The starting design was a nanobody of 123 residues, modelled against the molecular chaperone Tir from Prochlorococcus, or possibly one domain of it.

Target: MAQSYWLINSNRSEVKRFMKNDKSIDGVFEYMFIDTGKIVGGLGNKPPVMKNTVSVEIDLAREIYVRLLSKGWRKIEEVWT

Starting design: QVQLVESGGGLAKPGGSLRLSCVATGTISVPSIAGWYRQAPGKDRELVAEIDFFRSTKYADSVKGRFTISRDDAKNAVYLQMSDLKSEDTAVYYCNILRLYTTGDRLRSTDYWGQGTRVTVSS

Here is the predicted structure of the unmutated complex.
């Protein structure tokens, strides 16, 4: 089962999902999908509306994740499936 | 403050297996890259394997297909499963945890190292 790593912003309006790109082309470089989504209603009631997906190298994905934490984003578990 | 305790080293025969463990006294659930390094007498310390907080792994060419790194953040632990051991795997193995954080716009890191566990592979 693919592992997803979720962050939610401080006002709980937006999430980001970090997920391995299983089809990485280069064994030297690994890529992550980063999805951006909007929380509709309240957290945990409905799945986020996912709007945007980008693919980035793993080093950049690590940096983005760490920077989001420093901006007040917090790790959450997926609670809406 | 993180302290790392390694265990699982020892004597093995060629073709044998060992499992190294590294347990941290503080949480490693923060963004971190965990790794195993080794140093044989008279040689430089070299990376053996690493695993980040996304469970992305990287291995030295000499151990690919034989060694597997894993992490259990709930137990604050990092493991190295070594299989098909060879005499050239003889070394002191060190656990490393690199914590990542930012200062302003700069990405920064702090290293923590274990004291090492000896692995000897001989007939």
């Amino acid at each position: 089962m693919a592992q997803s790593y979720w962050l939610i912003n401080s006002n709980r309006s937006e999430v980001k999902r970090f997920m391995k790109n299983d089809k990485s082309i280069d064994g030297v470089f690994e890529y992550m999908f980063i999805d951006t989504g909007k929380i509709v209603g309240g957290l945990g009631n409905k799945p986020p509306v996912m709007k945007n997906t980008v693919s980035v190298e793993i080093d950049l994905a690590r940096e983005i994740y760490v920077r989001l934490l420093s901006k007040g984003w917090r790790k959450i578990e997926e609670v809406w499936t | 403050q993180v302290q790392l305790v390694e265990s699982g080293g020892g004597l093995a025969k060629p073709g044998g297996s060992l499992r190294l463990s590294c347990v941290a006294t503080g949480t490693i659930s923060v963004p971190s890259i965990a790794g195993w390094y080794r140093q044989a007498p008279g040689k430089d310390r070299e990376l053996v394997a690493e695993i980040d907080f996304f469970r992305s792994t990287k291995y030295a060419d000499s151990v690919k297909g034989r060694f597997t790194i894993s992490r259990d953040d709930a137990k604050n632990a990092v493991y190295l499963q070594m299989s098909d051991l060879k005499s050239e795997d003889t070394a002191v193995y060190y656990c490393n945890i690199l914590r990542l954080y930012t200062t302003g716009d700069r990405l920064r890191s702090t290293d923590y190292w274990g004291q090492g566990t000896r692995v000897t592979v001989s007939s």

Residues are numbered sequentially along each chain, not by an antibody scheme. Every effect reported here was computed from a predicted interface, so neither the structures nor the outcomes are measurements.

The binder sat against a target helix and the neighbouring strands. In CDR1, P31 lay against target Y65, V66 and L69, and I33 against R62. In CDR2, D52 formed a salt bridge with target R62, F53 touched R62 and Y65, and F54 nestled among Y5, F18, M32, I58, A61, R62 and Y65. Binder R55 and S56 hydrogen-bonded to target K20 and E30, respectively. CDR3 met the helix through binder T102, D105 and L107.

## Round 1: positions 55 and 102

R55->G and T102->R were made together, replacing an arginine with a backbone hydrogen bond to target K20 and a threonine hydrogen-bonded to target S70. The modelled interface deteriorated sharply. The variant could not be placed reliably, and this round alone could not assign blame.

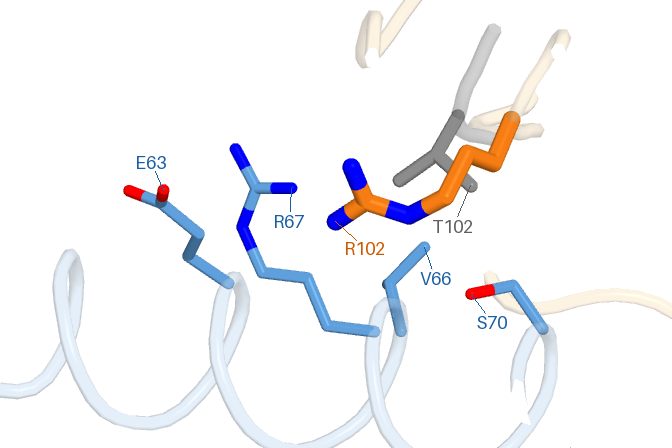
T102->R overlaid on the earlier pose near target V66, R67 and S70, with old side chains gray, new ones orange and target residues blue. The close-ups each come from a single predicted structure, whose polar contacts are dashed; a bond that most other predictions lack is treated as absent in the text.

## Round 2: position 102

T102->R was next made alone, again removing the threonine that bonded to target S70. It was predicted to be very harmful, leaving no dependable pose. This substitution was thus enough to explain the previous loss, perhaps because it put a long, positive side chain beside target R67.

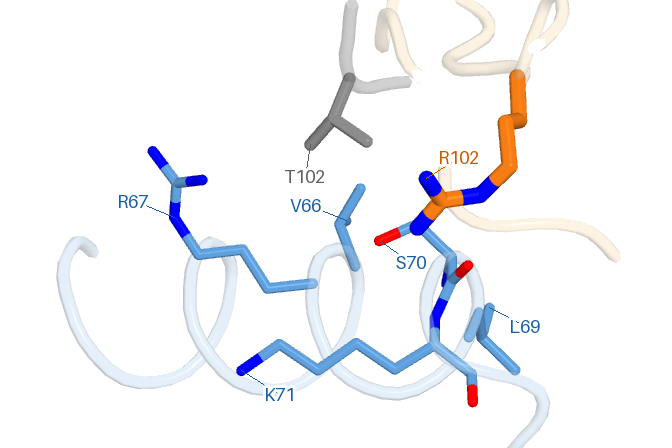
T102->R overlaid on the earlier pose near target R67, S70 and K71.

## Round 3: positions 105 and 107

D105->G and L107->Y altered two CDR3 residues, the first linked to target R67 by a backbone hydrogen bond, the second resting on target E63 and V66. The pair came out ahead in the prediction and was carried forward. Both positions kept their partners, and binder L100 gained contact with target R62. Tyrosine may cover more of the helix and glycine may let the loop settle, but this round did not separate them.

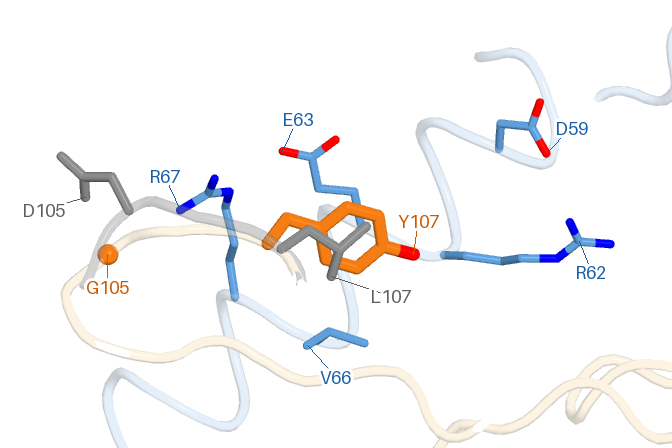
L107->Y and D105->G with target R62, E63, V66 and R67.

## Round 4: position 102

T102->R was tried on the updated design, where the threonine touched target R67 as well as bonding to S70. The variant fell far behind in the prediction, with no trustworthy placement. The altered loop apparently accommodated arginine no better.

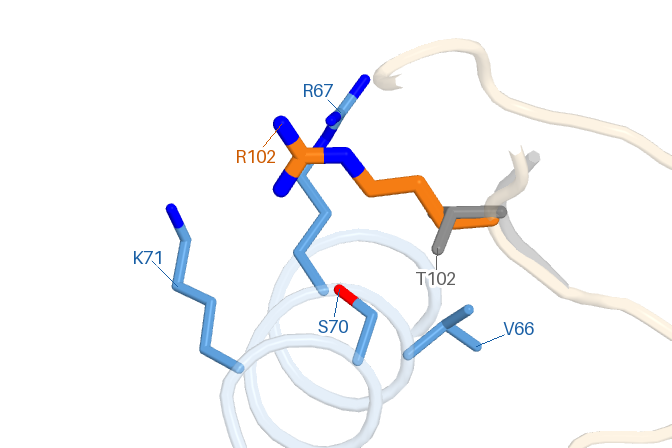
T102->R overlaid on the earlier pose beside target V66, R67, S70 and K71.

## Round 5: position 98

L98->R replaced a CDR3 leucine that had no persistent contact with the target. The modelled interface improved, and the substitution joined G105 and Y107 in the best design so far. The arginine made no lasting contact either, so the contacts do not explain the gain.

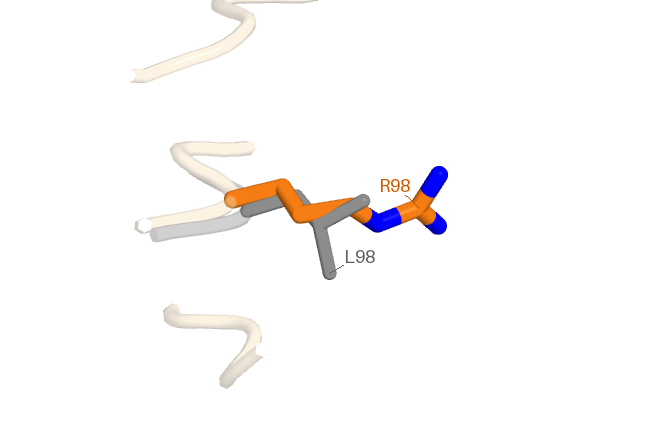
L98->R, with no target residue near enough to be drawn.

## Round 6: position 54

F54->Y added a hydroxyl to the ring held among target Y5, F18, M32, I58, A61, R62 and Y65; F54 also made a backbone hydrogen bond with Y5. The change was predicted to be severely harmful, and no reliable complex emerged. This largely nonpolar pocket probably offered neither room nor a partner for the hydroxyl.

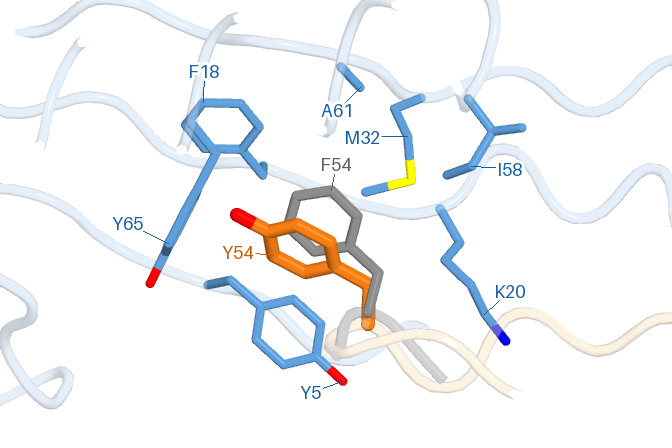
F54->Y overlaid on the earlier pose among target Y5, F18, M32, I58 and Y65.

## Round 7: positions 54 and 107

F54->Y was combined with Y107->R, changing both the ring in the pocket and the ring against target E63 and V66. The modelled interface deteriorated badly and the pose became uncertain. Since F54->Y had done as much alone, little could be learned about arginine at 107.

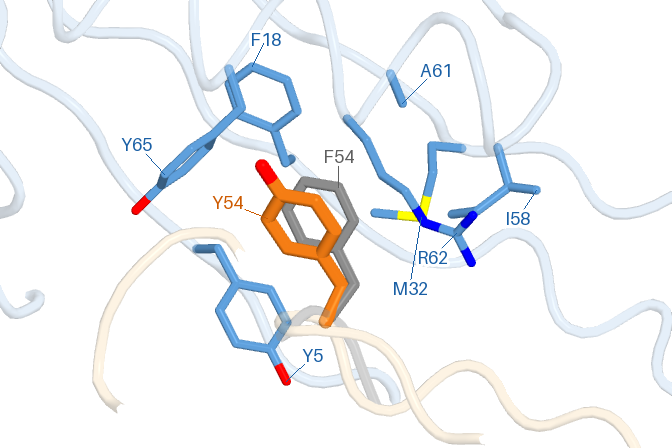
F54->Y overlaid on the earlier pose near target F18, M32, A61 and Y65.

## Round 8: position 107

Y107->L restored the original leucine where tyrosine had covered target E63 and V66. The reversal came out behind in the prediction. Leucine touched the same two residues, and binder F54 gained a backbone hydrogen bond to target K20. The comparison isolated a benefit of tyrosine, whose broad ring and polar tip may better suit this partly charged surface.

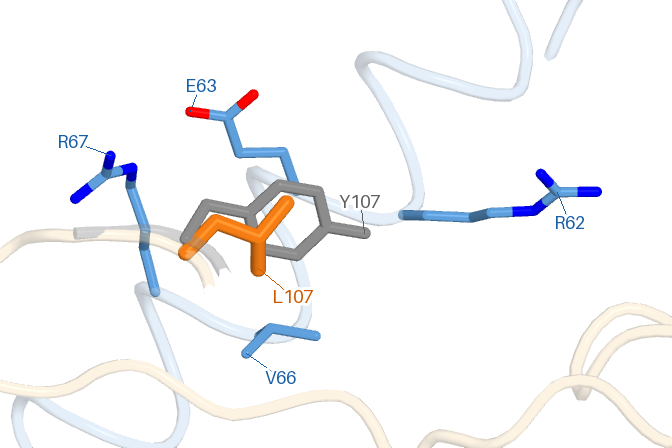
Y107->L with target R62, E63, V66 and R67.

## Round 9: positions 31 and 100

P31->E and L100->V replaced the proline against target Y65, V66 and L69 and the leucine against target R62. Together they were predicted to be harmful. Binder E31 kept the proline's partners and added a salt bridge to target K75, while V100 merely grazed target V66. The new bridge apparently did not offset the lost proline rigidity, the shorter reach at 100, or both.

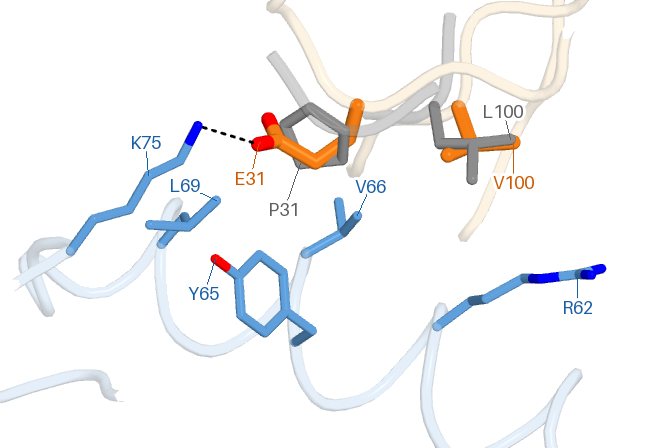
P31->E and L100->V with target R62, Y65, V66, L69 and K75.

## Round 10: positions 54 and 100

F54->I exchanged the ring in the pocket for a branched side chain, while L100->R replaced the leucine on target R62. This variant finished far behind in the prediction and lacked a credible pose. Isoleucine may fit the pocket poorly, or the two arginines may repel; neither substitution was tested alone.

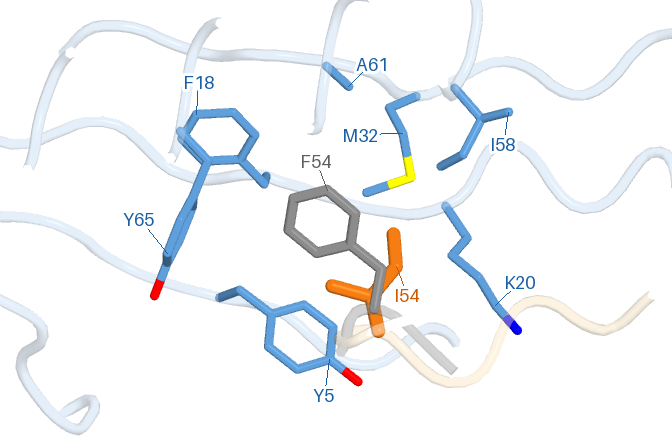
F54->I overlaid on the earlier pose among target Y5, F18, M32, I58 and Y65.

## Round 11: position 31

P31->F put an aromatic ring where proline met target Y65, V66 and L69. The modelled interface deteriorated greatly, and the binder's position was no longer well defined. The ring may have been too bulky, or CDR1 may have relied on proline for its shape.

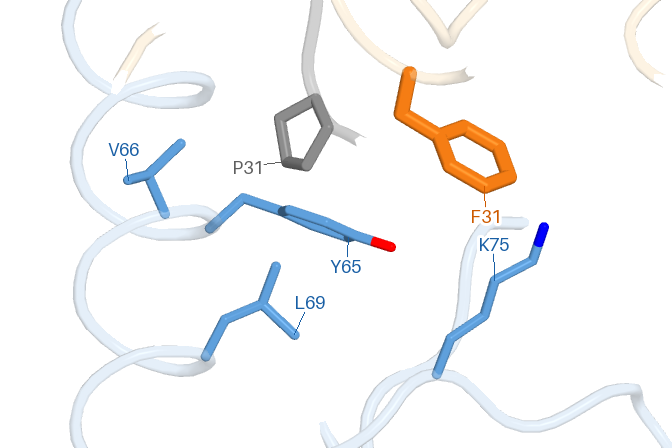
P31->F overlaid on the earlier pose near target Y65, V66, L69 and K75.

## Round 12: positions 33 and 105

I33->E and G105->Q changed an isoleucine touching target R62 and the glycine whose backbone bonded to target R67. The prediction marked the pair as very harmful, with no convincing arrangement of the chains. Glutamate might have paired with R62, but could also have repelled binder D52, already paired there. The glutamine's share remained unknown.

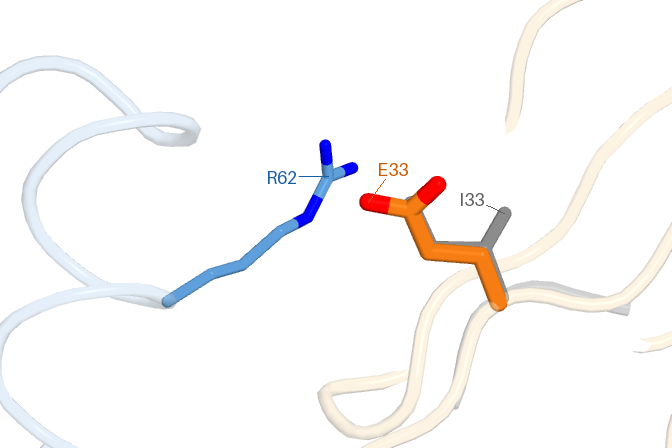
I33->E overlaid on the earlier pose beside target R62.

## Round 13: positions 54 and 55

F54->M and R55->K replaced the phenylalanine in the pocket and the arginine with a backbone bond to target K20. The pair was predicted to be harmless, though no real advance, and was not kept. Binder M54 retained target Y5, F18, M32 and Y65 but lost its other contacts, and K55 only brushed Y5. Flexible, nonpolar methionine can probably adapt to a pocket that is less forgiving of a hydroxyl or branching.

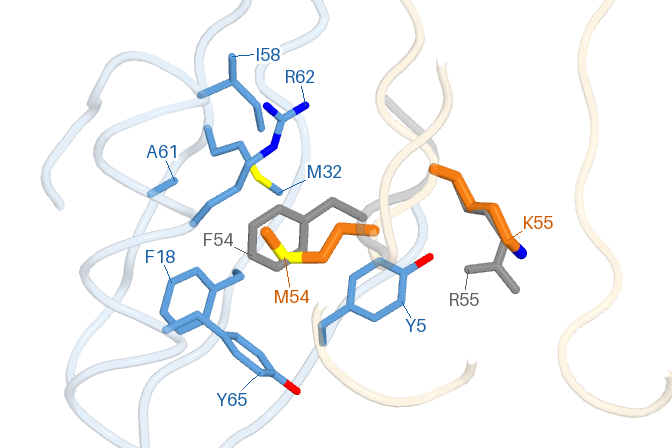
F54->M and R55->K with target Y5, F18, M32 and Y65.

## Round 14: positions 102 and 107

T102->D accompanied Y107->L, replacing the threonine at target R67 and S70 and the tyrosine on target E63 and V66. The variant came out behind in the prediction. Binder D102 touched target V66, R67 and S70 and formed a salt bridge with R67; L107 kept the tyrosine's partners, but L100 lost target R62. Y107->L alone could account for the setback. Unlike arginine, aspartate preserved a pose, consistent with this site tolerating short polar residues.

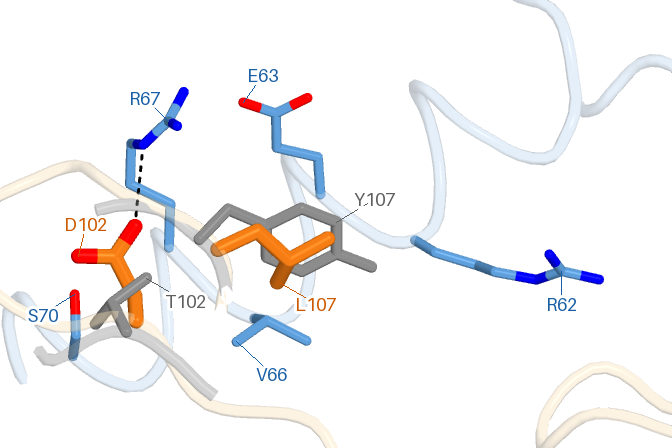
T102->D and Y107->L with target E63, V66, R67 and S70.

## Round 15: positions 33 and 52

I33->P and D52->L changed two residues in contact with target R62, the aspartate through a salt bridge. The modelled interface deteriorated steeply, leaving the pose unresolved. Leucine cannot balance the arginine's charge, and proline may have distorted the backbone, so either could have been responsible.

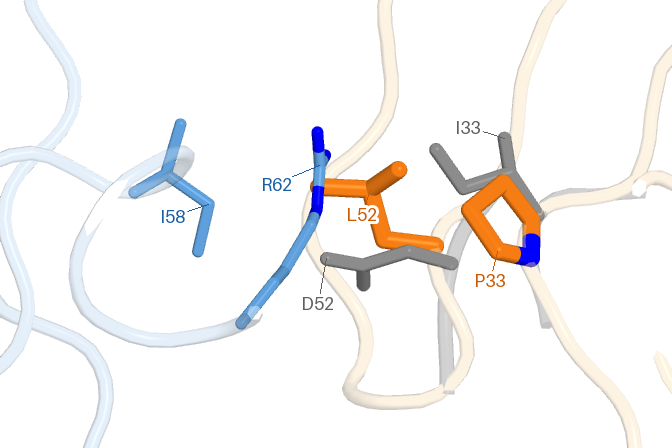
D52->L and I33->P overlaid on the earlier pose near target I58 and R62.

## Round 16: positions 105 and 107

G105->D and Y107->L restored the starting residues at the backbone bond to target R67 and the contact with target E63 and V66. The reversal was predicted to be harmful. Those contacts survived, but binder L100 lost target R62. This mirrored round 3, although glycine's own contribution remained unproven.

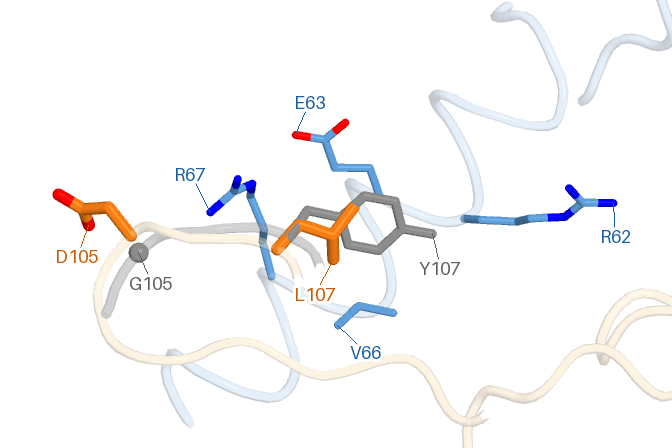
Y107->L and G105->D with target R62, E63, V66 and R67.

## The resulting design

The best design overall came from round 5 and carried L98->R, D105->G and L107->Y. It was far ahead of the start in the prediction, and its interface was modelled with moderate confidence.

Final design: QVQLVESGGGLAKPGGSLRLSCVATGTISVPSIAGWYRQAPGKDRELVAEIDFFRSTKYADSVKGRFTISRDDAKNAVYLQMSDLKSEDTAVYYCNIRRLYTTGGRYRSTDYWGQGTRVTVSS

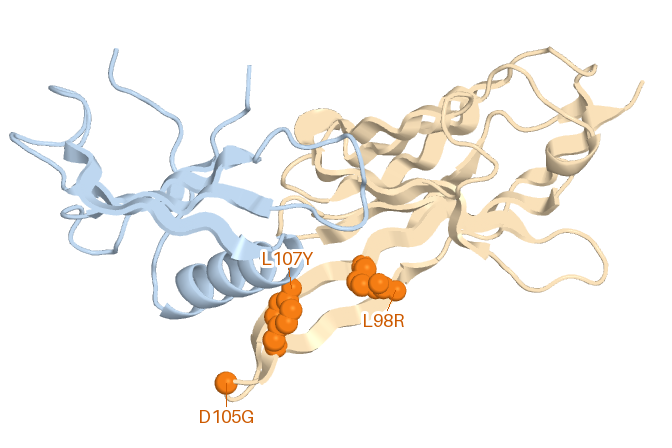
The whole final complex, with the target pale blue, the binder pale orange and side chains that differ from the start as orange spheres.

Against this target, the predictions favor a nonpolar side chain at binder position 54, in the pocket around target Y5, F18, M32 and Y65: phenylalanine, or methionine as tested alongside K55. They favor keeping binder I33, D52 and L100 around target R62, although these were only changed in pairs. Along the helix, they favor compact proline at binder position 31, a short polar residue at 102 near target R67 and S70, and tyrosine over leucine at 107 against target E63 and V66. Glycine at 105 sufficed for the backbone bond to R67, and arginine at 98 was favored for reasons the contacts did not reveal. The clearest substitutions to avoid are T102->R, F54->Y and P31->F, each predicted to be very harmful on its own.